# Shaping a minibinder for a Spo0A homolog

The target is a stage 0 sporulation protein A (Spo0A) homolog from Eubacteriales.

Target sequence: MVNGVLIVDDAAFMRLMLREVLQSADIPVAGEAATGDEGIFKYKSLNPDIVILDLTMPGTDGLNVLRILKSMNKDARVIICSSMGQKEIVKEAIKLGADAFIVKPFHANKVIETVQLVYSKSDV

Starting binder, 63 residues: SYRHKMEDEILREVIELLKAGAIELKSMIENGGEEDIIFIIDMIDKLIIGLSFLKLQIELRAQ

Predicted starting complex, target first:
Amino acid sequence: MVNGVLIVDDAAFMRLMLREVLQSADIPVAGEAATGDEGIFKYKSLNPDIVILDLTMPGTDGLNVLRILKSMNKDARVIICSSMGQKEIVKEAIKLGADAFIVKPFHANKVIETVQLVYSKSDV
Amino acid sequence: SYRHKMEDEILREVIELLKAGAIELKSMIENGGEEDIIFIIDMIDKLIIGLSFLKLQIELRAQ
């Protein structure tokens, strides 16, 4: 059974666009969150298969959100969205167990491909 | 490759939200300090994504 993707991003147009892109590829959207705290809460309540986590949200430490999700479920699948100049933050996210990353700006195809790749590696 | 058309109502909502994002960007630039530059750049990157997606949706309607 596929529970779908939780989208965590502070920008409403990003969440709407990502929802539409994922749904067009028959990937269910489990929910959306505008803050890290909301994302952590919804992860627990919705039990999504994958989280797409924006690292650059005002008032939120994105790396700490990743750390908390992985502590709640070591098998949590988290795709990190980051800006091009954030190599050190991305390296830290990988050490924390991020499953993939997407560099902004990106096209819709990259989102679909990355989510499908993570799904293909998370079975059994 | 991604070639799916959005419903007209959803496309109009995307446009309204992009407008709201640009208004927020203006405020961030006018009221922000050096500590806000990373968030300003991130909002710009998100707007680039949204506009590229809007452009794709317009191109699909021309087919």

The target's site combines a helical face (Phe13, Leu16, Met17, Val21), an acidic cluster (Asp9, Asp10, Asp54) beside Lys104, and surrounding loops. The binder meets it with two helices and an N-terminal loop.

All structures and outcomes here are computed predictions, with no binding measured. Each trial swaps binder residues in the running best and is compared with it.

## The second helix

Trial 1: Is a gain, a loss or no change predicted from Ile49 to Thr and Phe53 to Tyr?

Result: A gain, and this becomes the running best. Thr49 keeps most of isoleucine's packing and adds a hydrogen bond to the backbone of target Phe106, while Tyr53 still covers target Met17 and Val21. The new bond may help, though neither swap is tested alone.

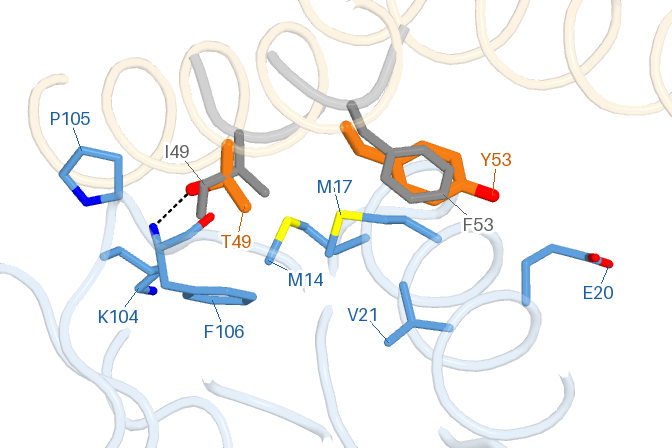
Ile49 to Thr and Phe53 to Tyr, old side chains gray and new orange, with target residues including Met17, Val21 and Phe106 in blue. Throughout, dashed lines are the polar contacts of just the one model drawn; the discussion ignores those that don't recur across predictions.

Trial 2: Do Phe39 to Tyr and Lys46 to Glu disrupt the modelled association?

Result: Yes, severely. Lys46 forms salt bridges with target Asp9, Asp10 and Asp54. Glutamate pairs with target Lys104 instead, but brings negative charge to the acidic cluster, a likely source of repulsion. Tyr39 also loses target Met57.

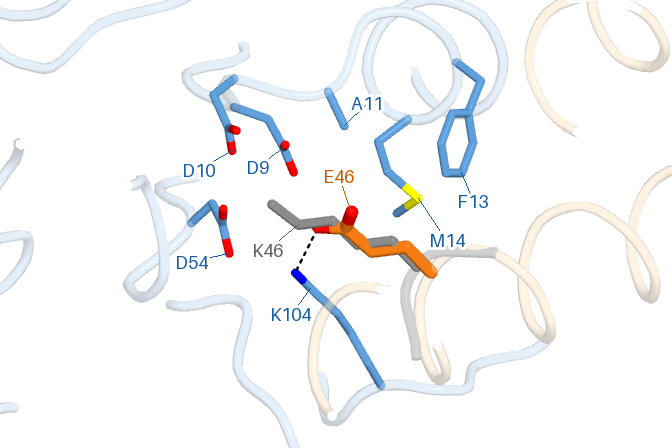
Lys46 to Glu among target Asp9, Asp10, Asp54 and Lys104.

Trial 3: Is Asp42 to Tyr with Lys46 to Phe predicted to be affinity-enhancing, affinity-reducing or neutral?

Result: Sharply affinity-reducing in the prediction, with no reliable placement of the binder. Aromatic rings cannot replace the salt bridges from Asp42 to target Lys104 and from Lys46 to the acidic cluster.

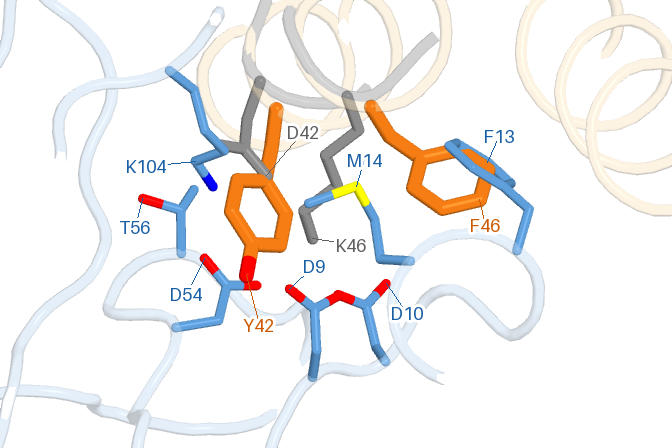
Asp42 to Tyr and Lys46 to Phe, overlaid on the earlier pose near target Asp54 and Lys104.

## The target's helical face

Trial 4: Do Glu13 to Phe, Leu47 to Arg and Leu56 to Tyr strengthen or weaken the predicted complex?

Result: They weaken it greatly, leaving the binder's position uncertain. Leu47 normally rests on target Phe13, where arginine's charge may be unwelcome, but the other swaps could contribute.

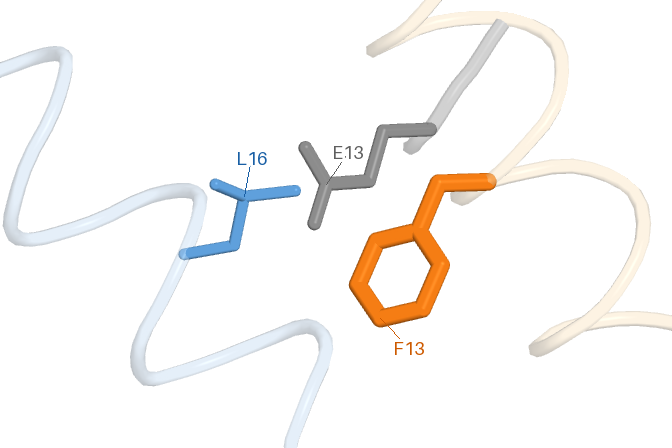
Glu13 to Phe beside target Leu16.

Trial 5: Do Lys5 to Arg, Val14 to Leu and Ile38 to Pro bring a computed gain, loss or no change?

Result: A large gain, and all three join the running best. Leu14 offers a larger hydrophobic side chain to target Leu16, Pro38 gives up target Gln86, and Arg5 has no lasting partner. Binder Tyr2 settles against target Val21, Ser24 and Ala108. These contacts do not reveal which swap matters.

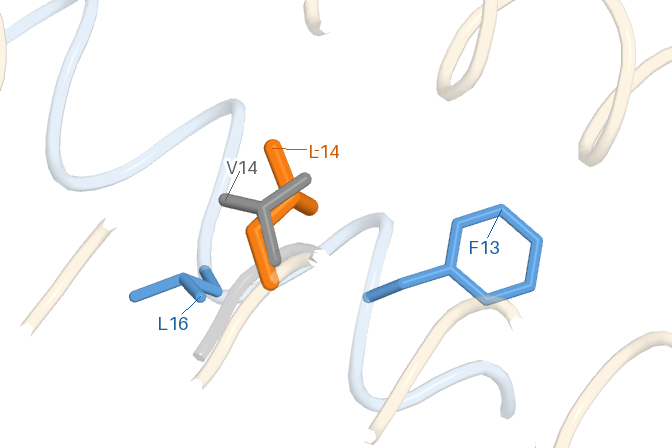
Val14 to Leu beside target Phe13 and Leu16.

Trial 6: Is the predicted association disrupted by Leu14 to Phe, Leu18 to Met and Leu56 to Val?

Result: No, it is about the same, and the running best stays. Phe14 adds target Phe13 and Met17 to its contacts and Met18 stays on target Phe13, while binder Tyr2 loses some contacts. Gains and losses may cancel.

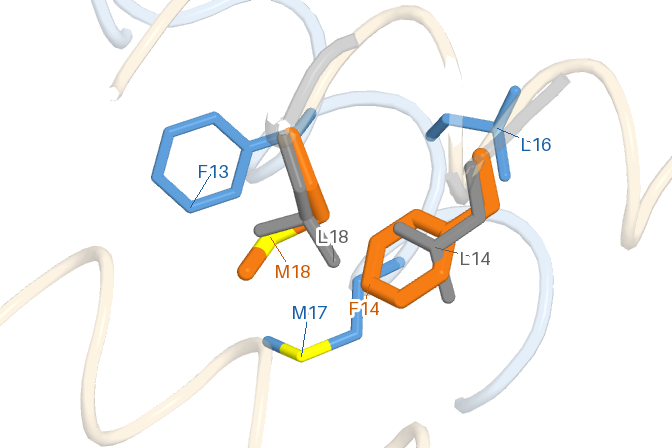
Leu14 to Phe and Leu18 to Met against target Phe13, Leu16 and Met17.

## The target's loops and Phe13

Trial 7: Are Tyr2 to Glu, Leu18 to Phe and Asp45 to Gln together expected to enhance affinity, reduce it or be neutral?

Result: Predicted affinity is reduced. Glu2 abandons tyrosine's packing and its backbone hydrogen bond to target Asn109. Phe18 keeps target Phe13, and Gln45 adds a hydrogen bond to the backbone of target Met84, apparently without compensating.

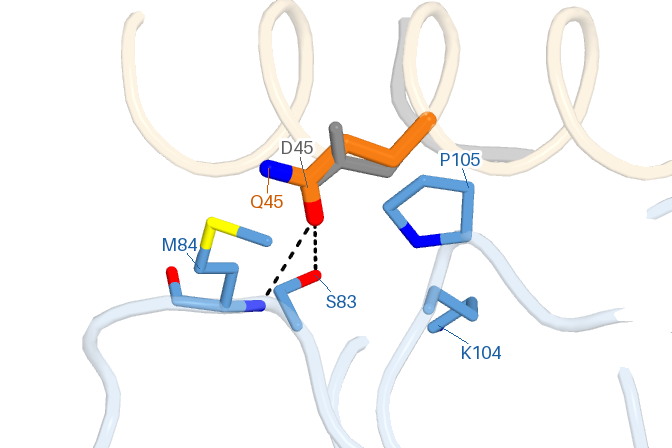
Asp45 to Gln near target Ser83 and Met84.

Trial 8: Is the modelled complex stronger or weaker with Leu18 to Val, Phe39 to Asn and Asp45 to Gln?

Result: Weaker. Phe39 spans target Thr56, Met57 and Pro58, whereas the smaller, polar asparagine reaches only Pro58, a plausible cost. Val18 still meets target Phe13, and Gln45 again makes its extra bond.

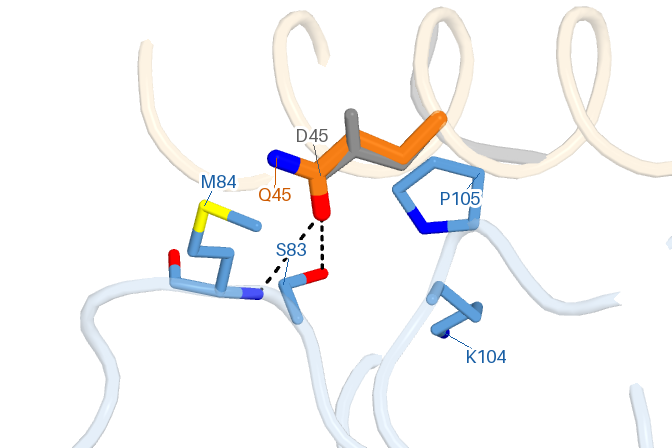
Asp45 to Gln with target Ser83, Met84, Lys104 and Pro105.

Trial 9: Gain, loss or no change in the prediction from Met6 to Glu, Leu17 to Tyr and Leu47 to Ala?

Result: A large loss. Glu6 puts like charge beside target Glu20, Tyr17 loses target Ala12 and Leu16, and the short Ala47 hardly reaches target Phe13. Any of these could hurt.

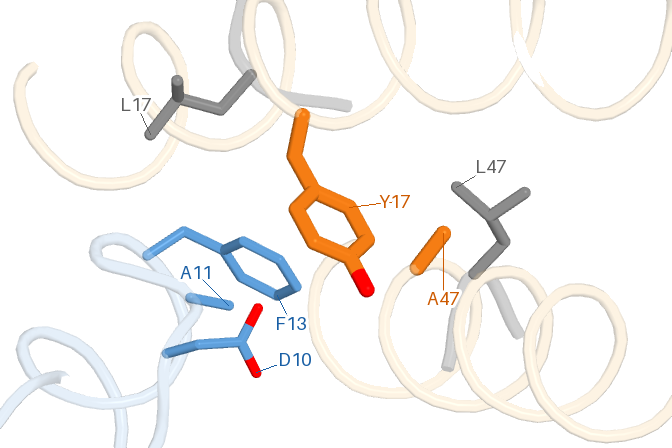
Leu17 to Tyr and Leu47 to Ala near target Ala11 and Phe13, with the old binder overlaid on the new pose.

Trial 10: Do Asp42 to Tyr and Thr49 to Ile disrupt the computed association?

Result: Yes, badly, and no dependable arrangement emerges. The swaps remove the charge that pairs with target Lys104 and the hydroxyl that bonds to target Phe106, suggesting that bulk substitutes poorly for these polar links.

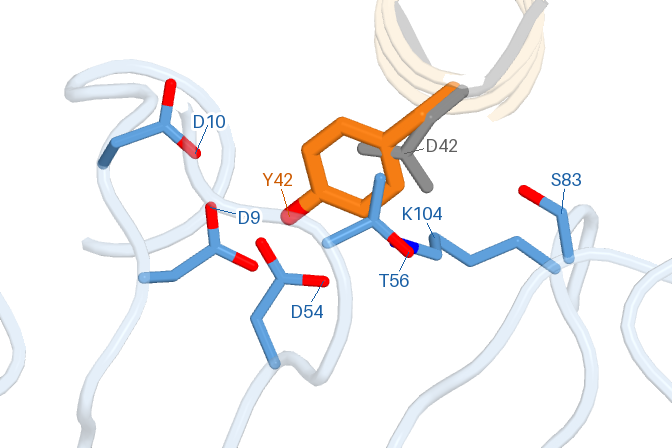
Asp42 to Tyr, overlaid on the earlier pose near target Ser83 and Lys104.

Trial 11: Does the prediction class Leu18 to Phe with Phe39 to Gly as affinity-enhancing, affinity-reducing or neutral?

Result: Affinity-reducing, as modelled. Phe18 maintains contact with target Phe13, but glycine has no side chain to cover the target's Thr56 to Pro58 loop. As in trial 8, that lost cover may matter.

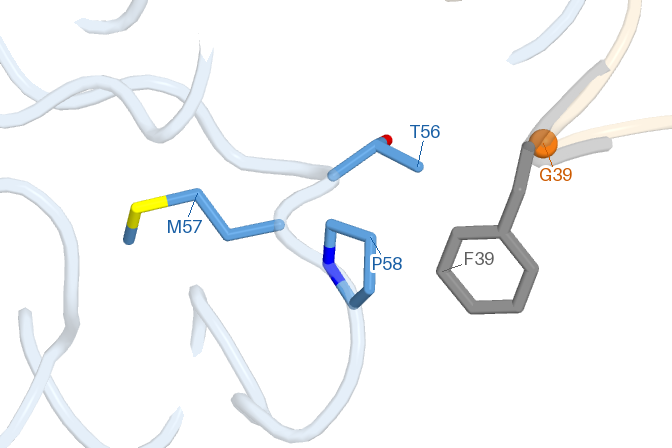
Phe39 to Gly beside target Thr56, Met57 and Pro58.

Trial 12: Do Leu17 to Lys, Leu18 to Gln and Gly21 to Leu strengthen or weaken the computed complex?

Result: They weaken it drastically, and the binder cannot be placed with confidence. Both leucines lie against target Phe13, whose ring probably suits polar replacements poorly. Leu21 may also crowd it.

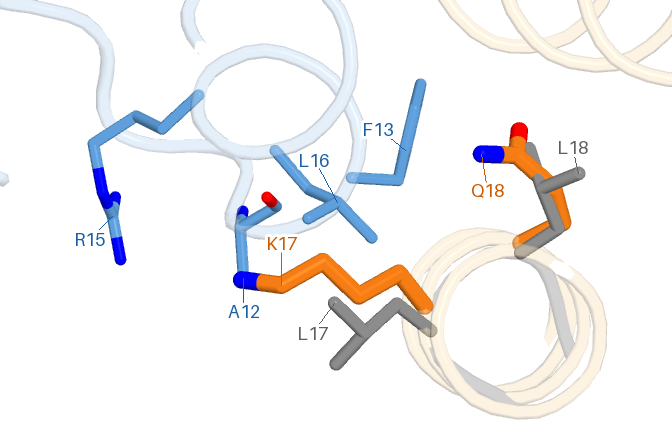
Leu17 to Lys and Leu18 to Gln, overlaid on the earlier pose near target Phe13 and Leu16.

Trial 13: Should we expect a gain, a loss or no change from Leu18 to Lys and Leu47 to Asn?

Result: A large predicted loss, without a trustworthy pose. These leucines meet target Phe13 from different helices, and charged or polar side chains likely spoil that hydrophobic enclosure.

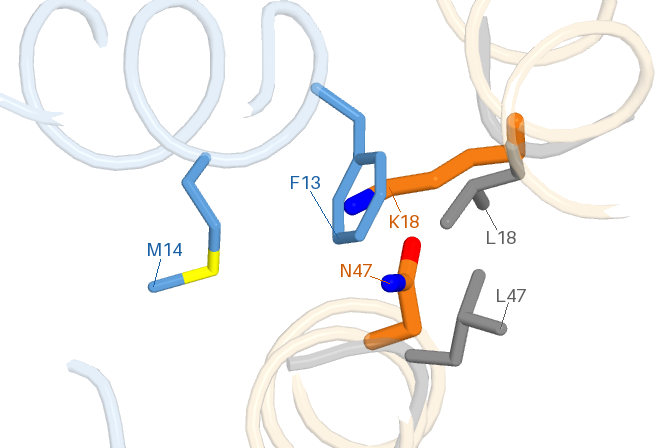
Leu18 to Lys and Leu47 to Asn, overlaid on the earlier pose near target Phe13 and Met14.

Trial 14: Do Leu17 to Gln and Thr49 to Ile disrupt the predicted association?

Result: Yes, greatly. Gln17 keeps leucine's neighbors and even bonds to the backbone of target Phe13, but sets a polar amide on a hydrophobic patch. Ile49 forfeits the hydrogen bond to target Phe106. Either change could be responsible.

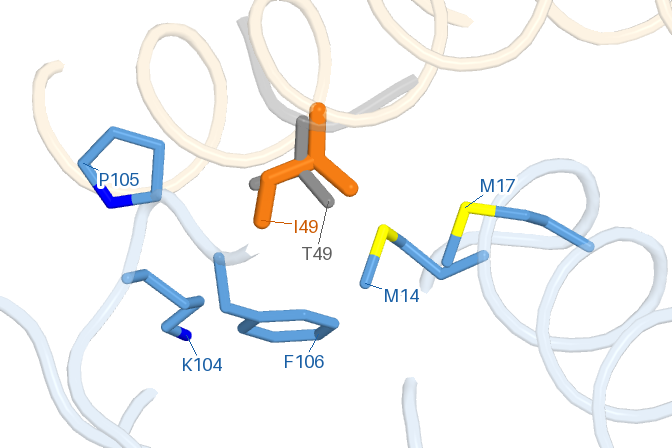
Thr49 to Ile near target Met14, Pro105 and Phe106.

## The N-terminal loop and neighboring helices

Trial 15: Is Ile10 to Arg with Tyr53 to Asn modelled as affinity-enhancing, affinity-reducing or neutral?

Result: Predicted affinity falls steeply. Arg10 trades isoleucine's packing for a salt bridge with target Glu20. Asn53 keeps target Met17 but loses target Val21 and Ala108, nonpolar surfaces that probably suit a ring better.

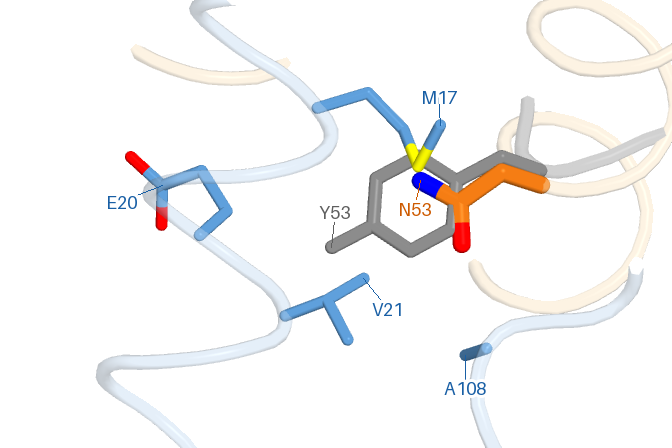
Tyr53 to Asn near target Met17, Val21 and Ala108.

Trial 16: Do Tyr2 to Trp, Leu17 to Ala and Asp45 to Leu strengthen or weaken the modelled complex?

Result: They weaken it. Trp2 finds no stable contact, Ala17 falls short of target Ala12 and Leu16, and Leu45 cannot keep aspartate's hydrogen bond to target Ser83. The cost may be shared.

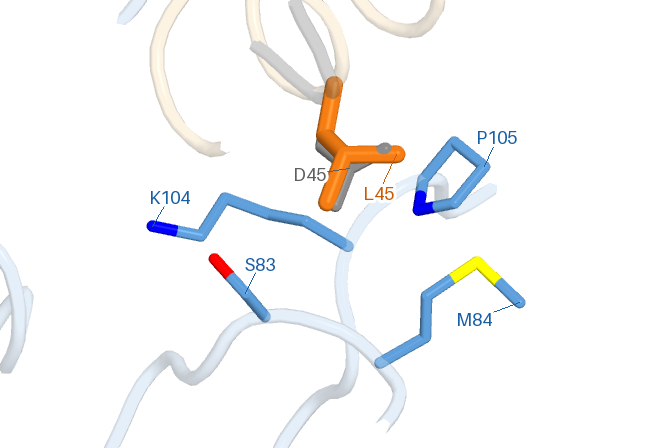
Asp45 to Leu near target Ser83 and Met84.

Trial 17: Is the computed effect of Ile10 to Arg and Ile48 to Gly a gain, a loss or no change?

Result: Essentially no change, so neither is kept. Arg10 forms a salt bridge with target Glu20 while retaining target Leu16, and Gly48 only grazes target Pro105. This points toward Asn53 as the problem in trial 15, although the present swaps could offset each other.

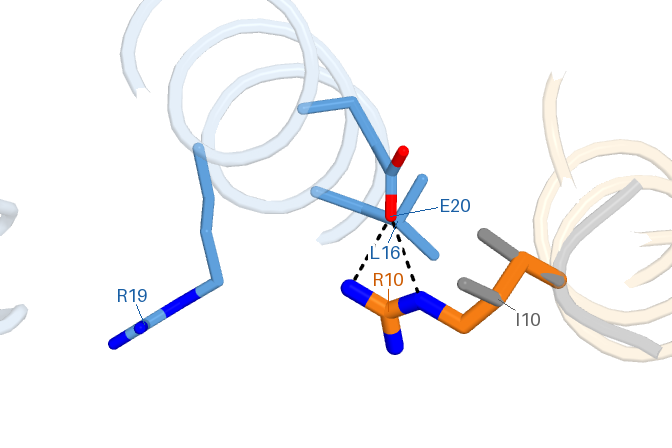
Ile10 to Arg beside target Leu16, Arg19 and Glu20.

Trial 18: Is the modelled association disrupted by Tyr2 to Met, Leu18 to Val and Gly50 to Asp?

Result: Yes, severely, leaving the binding geometry unresolved. Gly50 just brushes target Phe13, so aspartate may force bulk and charge against the ring. The other swaps could add to the damage.

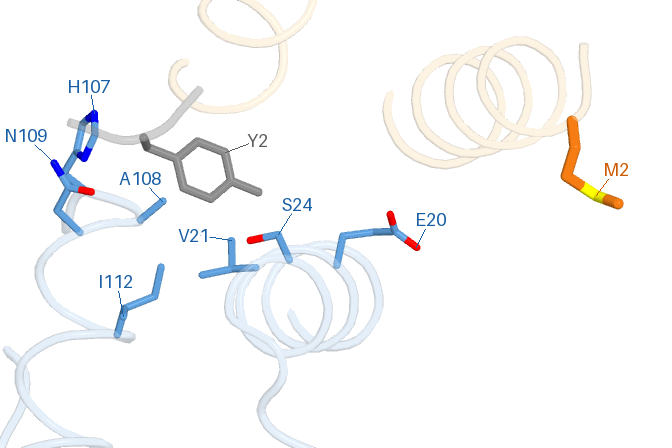
Tyr2 to Met, overlaid on the earlier pose near target Val21, Ala108 and Asn109.

Trial 19: Are Tyr2 to Arg, Glu13 to Leu and Leu47 to Trp together predicted to be affinity-enhancing, affinity-reducing or neutral?

Result: Strongly affinity-reducing in the model. Arg2 loses tyrosine's contacts, Leu13 shifts from target Leu16 to target Ala12 and Phe13, and Trp47 scarcely meets that ring. Tryptophan may be too bulky to sit where leucine does.

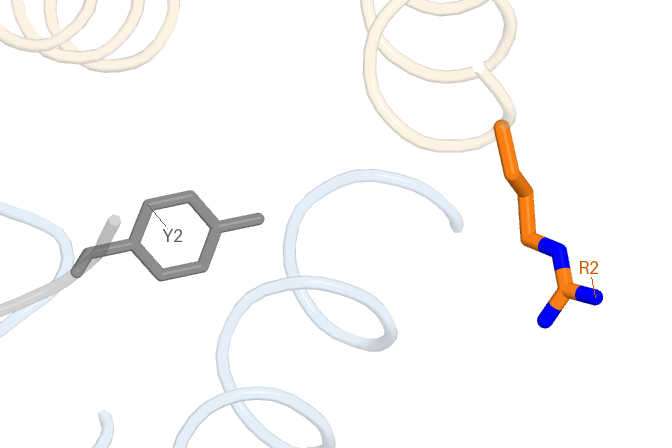
Tyr2 to Arg, with the old binder overlaid on the new pose.

## The whole interface

The best design comes from trial 5 and carries Lys5 to Arg, Val14 to Leu, Ile38 to Pro, Ile49 to Thr and Phe53 to Tyr. It is predicted to be far better than the start, with a confidently modelled interface.

Final sequence: SYRHRMEDEILRELIELLKAGAIELKSMIENGGEEDIPFIIDMIDKLITGLSYLKLQIELRAQ

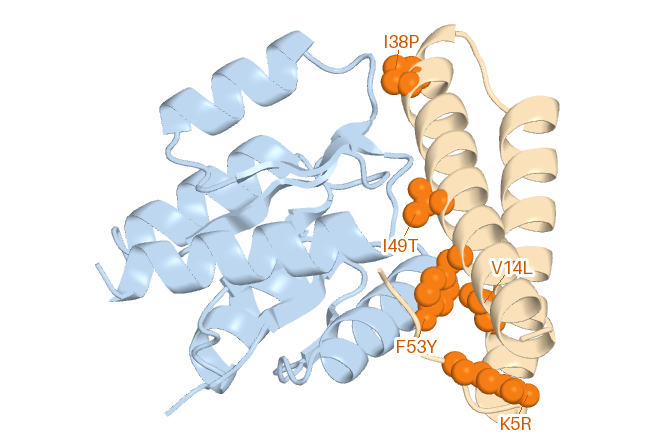
The final complex, target pale blue and binder pale orange, with side chains that differ from the start as orange spheres.

Because swaps come in groups, preferences at single positions are inferences. The predictions favor medium-sized hydrophobic side chains around target Phe13 and Leu16, supplied by binder Leu14, Leu17, Leu18 and Leu47. They also favor aromatic cover: binder Phe39 on the target's Thr56 to Pro58 loop, and binder Tyr53 on target Met17 and Val21. Binder Tyr2 may help, although some of its contacts disappear without a net penalty.

The favored polar groups have specific partners. Binder Lys46 faces the acidic cluster, Asp42 pairs with target Lys104, Asp45 bonds to target Ser83, and Thr49 bonds to the backbone of target Phe106.

The predictions argue against polar or charged replacements around target Phe13, an acid at binder position 46, aromatics in place of the central salt bridges, and shrinking the rings at binder positions 39 and 53. An added hydrogen bond or salt bridge does not ensure a better design when hydrophobic packing is given up elsewhere.